# Substitutions in a nanobody modelled against a clostridial LysR-family regulator

Target, a LysR-family transcriptional regulator from Clostridia (possibly a single domain): MEIRVLRYFLVTAREQNITKAAELLHITQPTLSRQLAALEEELGTSLFIRGNKKITLTEKGILLKRRAMEILELEEKTLEELLDKEHLVEGSAGRGDFQRVV

Starting nanobody, numbered sequentially rather than by an antibody scheme: QVQLVESGGGLVQPGRSLRLSCAASGYNLNAHIMAWYRQAPGKQRELVASITKGGSTNYADSVKGRFTISRDNGKNTVYLQMNSLKPEDTAVYYCNVRIYDYWGQGTQVTVSS

Predicted starting complex, target first:
């Protein structure tokens, strides 16, 4: 299960429209559909209730939406901390002048 | 409902400046890492600049010192100030919301004499 595919799932769940989600993600709708079907196969469960034109989540889809948001937020926080190197360039404890290093 | 719109591109001579804007509707840009990417013909899309929620910036080596990314949280807009433009900067420029990998439609920048 890759973060890229969790992102595809989360965007689709948020937009409730696979065509709009594909447009925002700059991928084709057939590609997005295949990736989501592969995710459902990997997990052994349906994540979407496919009815008329509006996509909604199964109970497992609602769970995955919450956890996928947490995973993506942690990824963003990690990236932000790594990009903010200037606040973490000082060394750890030592002769009183040390400050924390990354 | 979510829409990202880049603007400010155009045809300019080398050495001139452009300011690109990325405006969002239906989505709050202030809470996330934002980036500008560019894609020249026949090349892969490449990172140009990024800005964190706290305002820390990062730049590709090829644009460092010439380009400045910034944001105006009150206007829900991210900017790319491009100074000292070179023919090598010719590309379609895209705004990106990192956490969800949202992309705008792009704005063309052409630098030629």
């Amino acid at each position: 299960m890759e973060i890229r595919v969790l992102r595809y799932f989360l965007v689709t769940a948020r937009e409730q429209n696979i065509t709009k989600a594909a447009e925002l993600l700059h991928i084709t709708q057939p590609t997005l559909s295949r990736q989501l079907a592969a995710l459902e196969e990997e997990l052994g469960t349906s994540l979407f209730i496919r009815g008329n034109k509006k996509i909604t989540l199964t109970e497992k889809g609602i769970l995955l939406k919450r956890r996928a948001m947490e995973i993506l937020e942690l990824e963003e926080k990690t990236l932000e901390e790594l990009l903010d190197k200037e606040h973490l360039v000082e060394g750890s404890a030592g002769r009183g002048d040390f400050q924390r290093v990354v | 409902q979510v829409q990202l719109v880049e603007s400010g591109g155009g045809l300019v001579q080398p050495g001139r400046s452009l300011r690109l804007s990325c405006a969002a509707s239906g989505y709050n840009l202030n809470a996330h890492i934002m980036a500008w990417y560019r894609q020249a013909p026949g090349k892969q899309r490449e990172l140009v600049a990024s800005i964190t929620k706290g305002g820390s910036t990062n730049y590709a080596d090829s644009v460092k010192g010439r380009f400045t990314i910034s944001r105006d949280n009150g206007k829900n807009t991210v900017y790319l100030q491009m100074n000292s433009l070179k023919p090598e900067d010719t590309a379609v420029y895209y705004c990106n919301v990192r956490i969800y990998d949202y992309w705008g439609q792009g704005t063309q920048v052409t630098v030629s004499s």

The site was largely helical. CDR1, CDR2 and part of CDR3 lay along an acidic stretch of the target (E73, E75, E76, E80) interspersed with leucines (L72, L79, L83). CDR3 also reached target R7, L10, V11 and R14, while the framework met target L24, L25 and H26.

Every structure and every effect on binding described here was predicted computationally, not measured. Each candidate was built on and compared with the reference, the best design up to that point.

## The CDR loops along the acidic helix

R98→Y in CDR3 was strongly disfavored by the calculation. The arginine had formed a salt bridge with target E75 and rested on L79, despite lying near the like-charged R7. The candidate could not be placed reliably, so any contacts of the tyrosine were unknown.

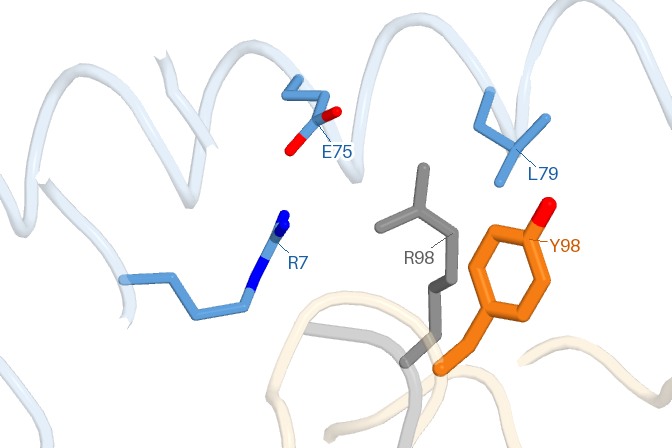
R98→Y (old side chain gray, new orange) overlaid on the reference pose, with target R7, E75 and L79 in blue. Only one of the repeated predictions is pictured each time, with dashes for its possible hydrogen bonds; the text follows the consensus of the predictions, so the two can differ.

S50→R in CDR2 together with R98→K made no appreciable difference, and the reference was kept. R50 gained contact with target L83, while K98 retained L79 but lost both the E75 salt bridge and the proximity to R7. Binder Y100 gained a hydrogen bond to target R14, so gains and losses may have cancelled.

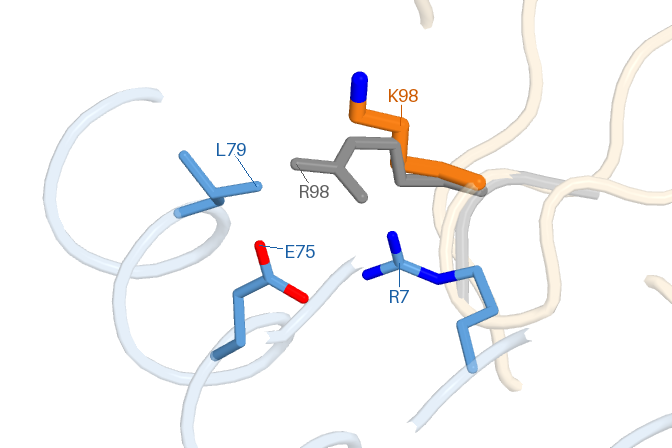
R98→K beside target R7, E75 and L79.

The calculation strongly disfavored the CDR2 pair K53→Y and S56→R. The backbone of K53 had hydrogen-bonded to target E80, and S56 to D84. No credible complex emerged, and neither substitution could be singled out as the cause.

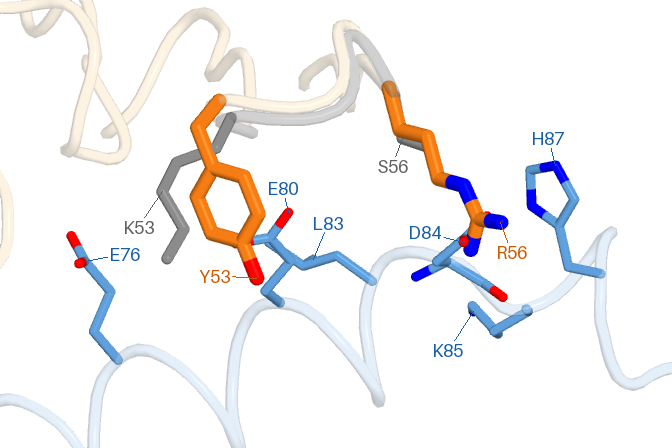
K53→Y and S56→R overlaid on the reference pose near target E76, E80, L83 and D84.

I33→E in CDR1 with I99→L in CDR3 was also heavily disfavored, leaving the pose uncertain. I33 had lain against target E76, L79 and E80, and I99 against L72, E73 and E76. A carboxylate among those glutamates would plausibly be repelled, although the altered branching at 99 may also have mattered.

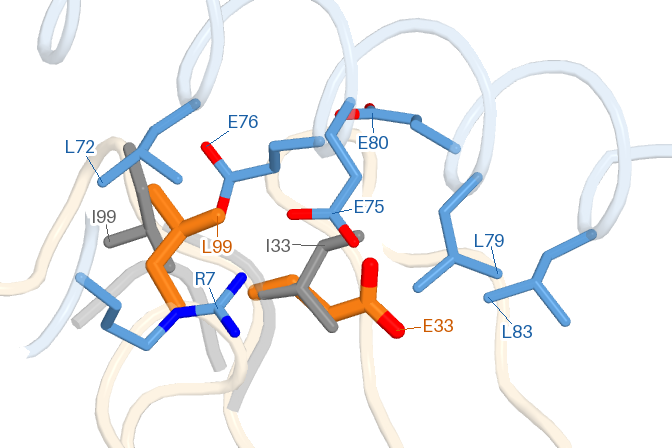
I33→E and I99→L overlaid on the reference pose near target L72, E76, L79 and E80.

Combining G54→A with Y100→P was disfavored. Position 54 lost its backbone hydrogen bond to target E80. Proline kept contact with target L10 and exchanged L72 for V11, while backbone bonding to R7 shifted from binder I99 to its neighbors. Either the CDR2 loss or this CDR3 rearrangement could have been responsible.

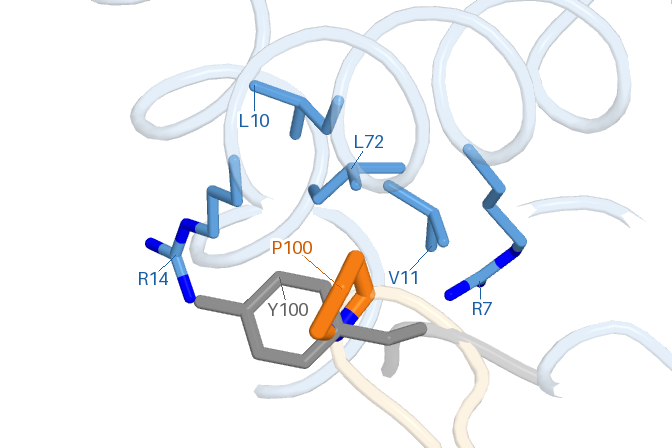
Y100→P among target R7, L10, V11, R14 and L72.

## CDR3 positions 98 to 102

Y102→E was favored by the calculation and became the reference. Glutamate preserved the tyrosine's packing against target V11 and L24 and added a salt bridge to R14, which apparently outweighed the nearby negative charge of E15. Elsewhere, binder V2 gained a backbone hydrogen bond to target E15, and binder T52 a hydrogen bond to E80.

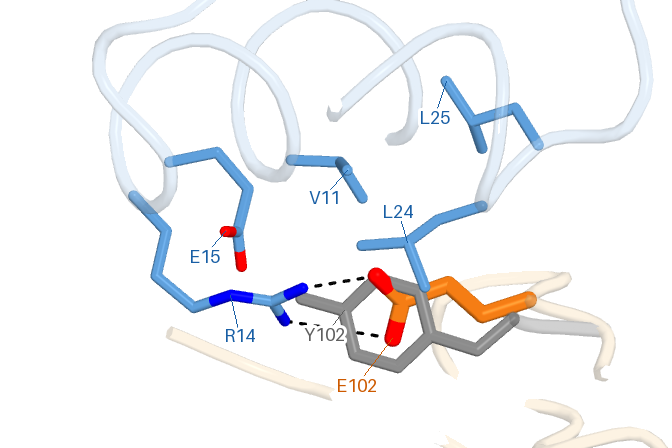
Y102→E with target V11, R14, E15, L24 and L25.

On this background, R98→Y with D101→N was favored, and both were carried forward. Y98 replaced the salt bridge to target E75 with a hydrogen bond, packed along E75, E76 and L79, and bonded to R7 through its backbone. It also met F98 and R100 in the target's C-terminal tail. Whereas D101 had only grazed the target, N101 hydrogen-bonded to that tail arginine. Since R98→Y alone had been disfavored, its effect seemed to depend on N101, E102 or both.

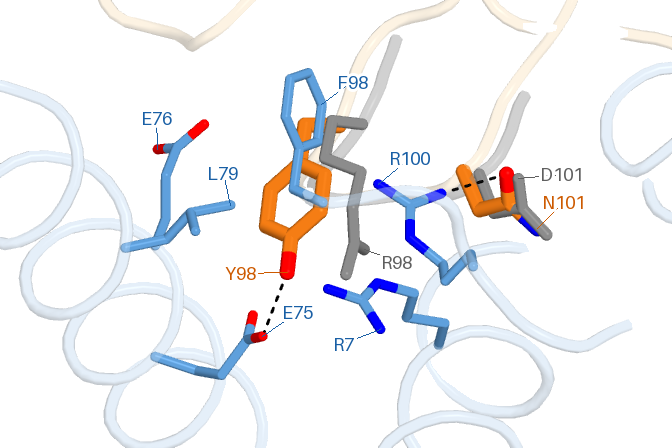
R98→Y and D101→N with target R7, E75, E76, L79, F98 and R100.

Y100→P, now made alone, was strongly disfavored. In this reference the tyrosine lay against target M69, whereas the proline candidate had no dependable pose. Proline restricts the backbone and lacks an amide hydrogen, which may have distorted CDR3.

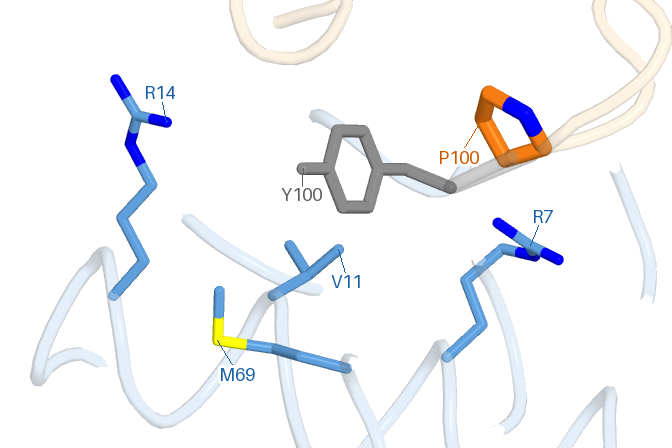
Y100→P near target R7, V11, R14 and M69.

K53→A with E102→Q was likewise disfavored by a wide margin, and the model could not settle on a complex. Glutamine could not maintain the salt bridge of E102 to target R14. However, K53, whose backbone had bonded to target E80, also lost its charge beside an acidic surface, so the cause remained ambiguous.

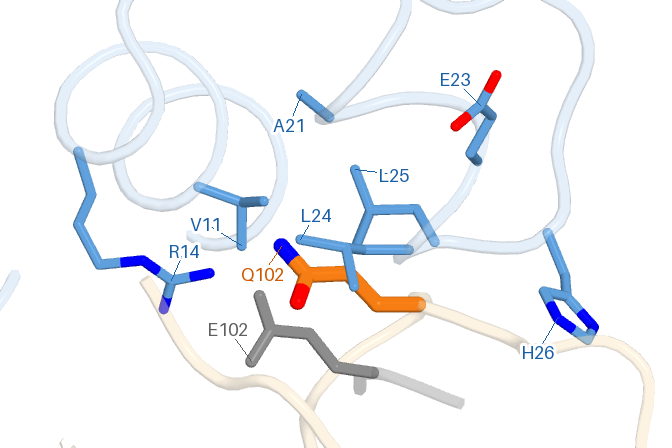
E102→Q overlaid on the reference pose near target V11, R14, L24 and L25.

The calculation disfavored Y98→P. Proline kept the backbone hydrogen bond to target R7 but gave up the bond to E75 and all of the ring's packing, and binder N101 lost contact with target R100. The backbone interaction alone was apparently no substitute for the side chain.

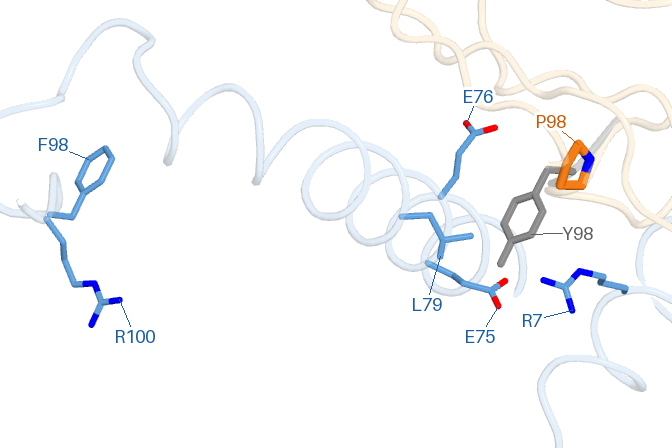
Y98→P with target R7, E75, E76, L79, F98 and R100.

## CDR2 and the adjoining CDR3 contacts

G54→S was essentially neutral and was not retained. Serine preserved the backbone bond to target E80 and added a hydrogen bond to D84, as did binder T52 and S56. Such bonds at an exposed edge may gain little over bonds to water.

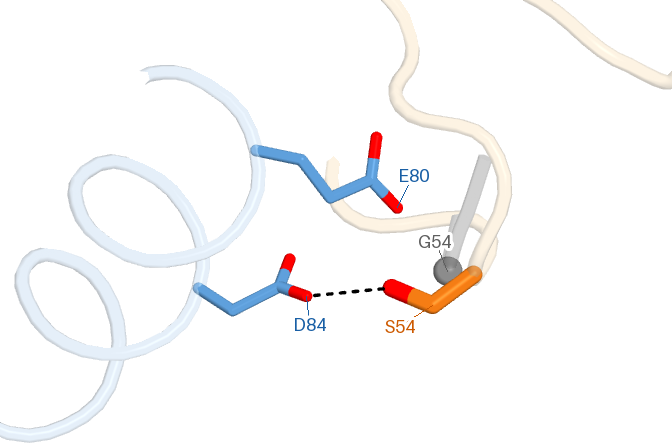
G54→S beside target E80 and D84.

Y98→R with N101→G was disfavored. Arginine restored the salt bridge to target E75 and still touched L79, but it again lay near R7 and lacked the tyrosine's broader packing. Glycine lost the hydrogen bond to target R100. The recovered ion pair did not appear to offset these combined losses.

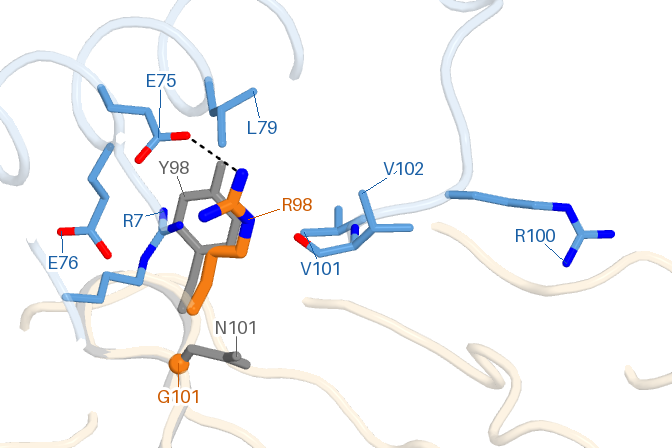
Y98→R and N101→G with target R7, E75, E76, L79 and R100.

S50→D was sharply disfavored, with no reliable placement of the nanobody. The serine had been touching F98 in the target's tail. A negative charge may have been unwelcome beside that ring and so near the acidic helix.

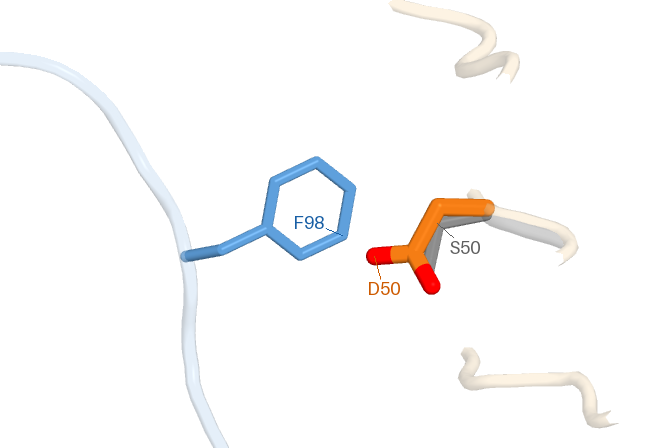
S50→D overlaid on the reference pose beside target F98.

## CDR3 positions 98 and 100

The calculation strongly disfavored Y98→K with Y100→K, and the binding mode became uncertain. The pair removed the rings that had contacted target E75, E76 and L79 (from 98) and M69 (from 100). It also added positive charge near target R7 and R14, a possible further penalty.

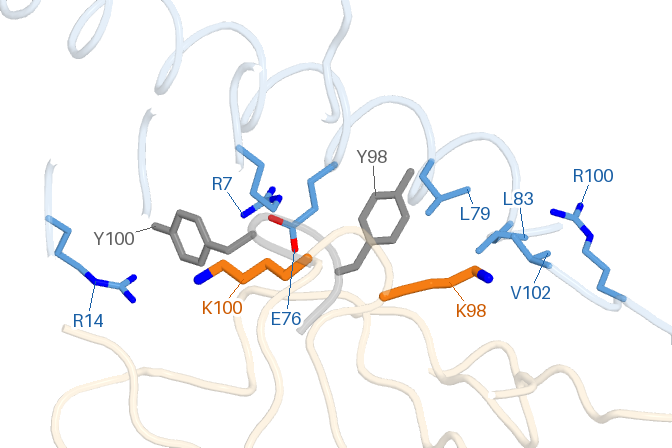
Y98→K and Y100→K near target R7, R14, E76 and L79.

Y100→L was favored and gave a new reference. Where the tyrosine had touched target M69, leucine settled against L10 and V11, suggesting that a smaller aliphatic side chain fitted this hydrophobic patch better. Binder Q1 also gained contact with target E15. In this model, binder Y98 no longer made steady contact with the target's tail.

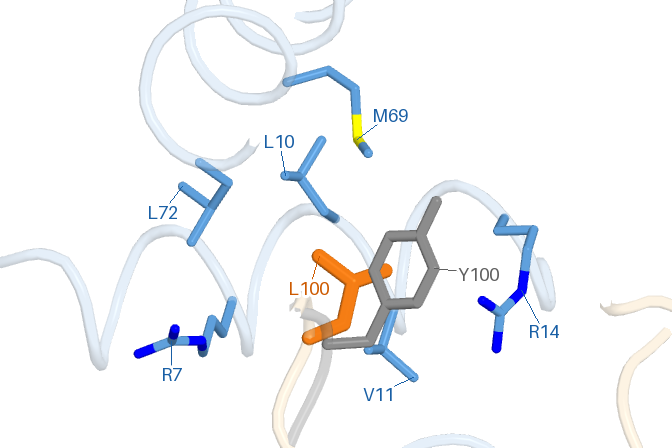
Y100→L with target R7, L10, V11, R14, M69 and L72.

Y98→L was strongly disfavored. Leucine retained only the contact with target L79, losing the hydrogen bonds to R7 and E75 and the packing on E75 and E76. Binder T52, I99 and E102 also lost contacts. Hydrophobicity alone therefore seemed insufficient at 98.

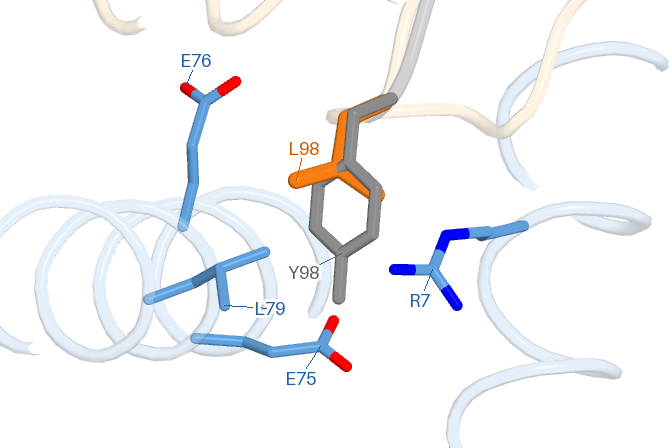
Y98→L beside target R7, E75, E76 and L79.

Together, Y98→R and L100→F were heavily disfavored by the calculation. R98 paired with target E75 but again approached R7 and lost the packing on E76. F100 left target L10 and V11 for M69, much as tyrosine had been placed. The pair thus reversed features of two earlier gains, and their shares could not be separated.

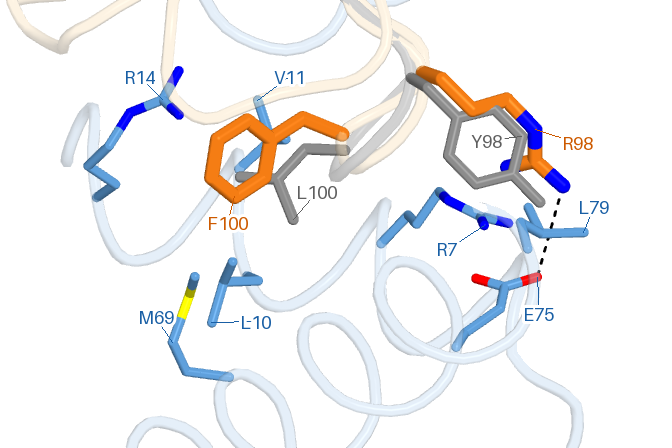
Y98→R and L100→F with target R7, L10, V11, M69, E75 and L79.

Y98→H left the prediction about level, and tyrosine was kept. Histidine reproduced the backbone bond to target R7, the hydrogen bond to E75 and the packing along E75, E76 and L79, and added a further bond to R7. A flat ring with a polar group thus appeared to be the useful feature.

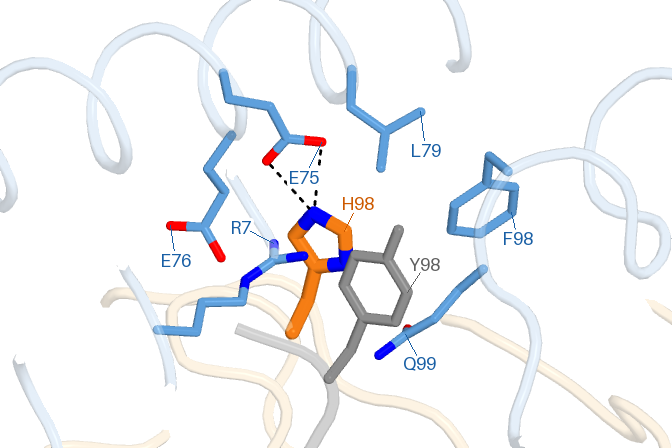
Y98→H with target R7, E75, E76 and L79.

## The interface as a whole

The best design carried R98→Y, Y100→L, D101→N and Y102→E. The calculation strongly favored it over the starting nanobody and modelled its interface with confidence.

Final sequence: QVQLVESGGGLVQPGRSLRLSCAASGYNLNAHIMAWYRQAPGKQRELVASITKGGSTNYADSVKGRFTISRDNGKNTVYLQMNSLKPEDTAVYYCNVYILNEWGQGTQVTVSS

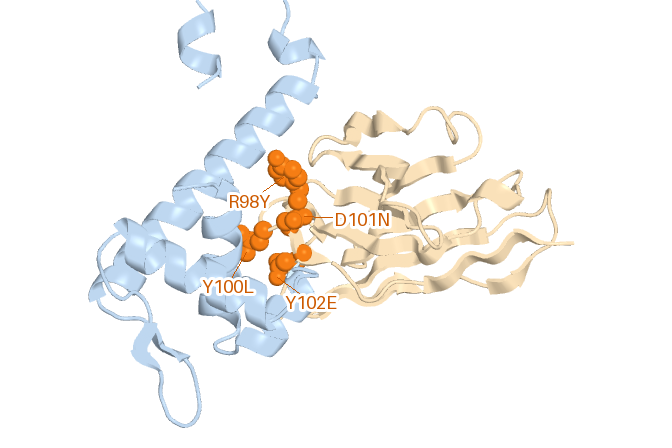
The final complex, with the target pale blue, the nanobody pale orange and the substituted side chains as orange spheres.

The predictions favored three features in CDR3: a hydrogen-bonding ring at 98 (tyrosine or histidine) against target E75, E76 and L79; leucine at 100 against target L10 and V11; and glutamate at 102 paired with target R14. The ring was favored only with N101 and E102 present. N101 was never tested alone and had no steady target contact in the final model.

The rest of the modelled interface rested on binder H32, I33 and I99 along the acidic helix, CDR2 residues 52 to 54 at target E80, and framework contacts, notably W103 with target L24, L25 and H26.

The calculation disfavored proline at 98 or 100, leucine at 98 and aspartate at 50. Paired substitutions also cautioned, less conclusively, against an acid at 33, lysine or phenylalanine at 100, and loss of the charge at 53 or 102.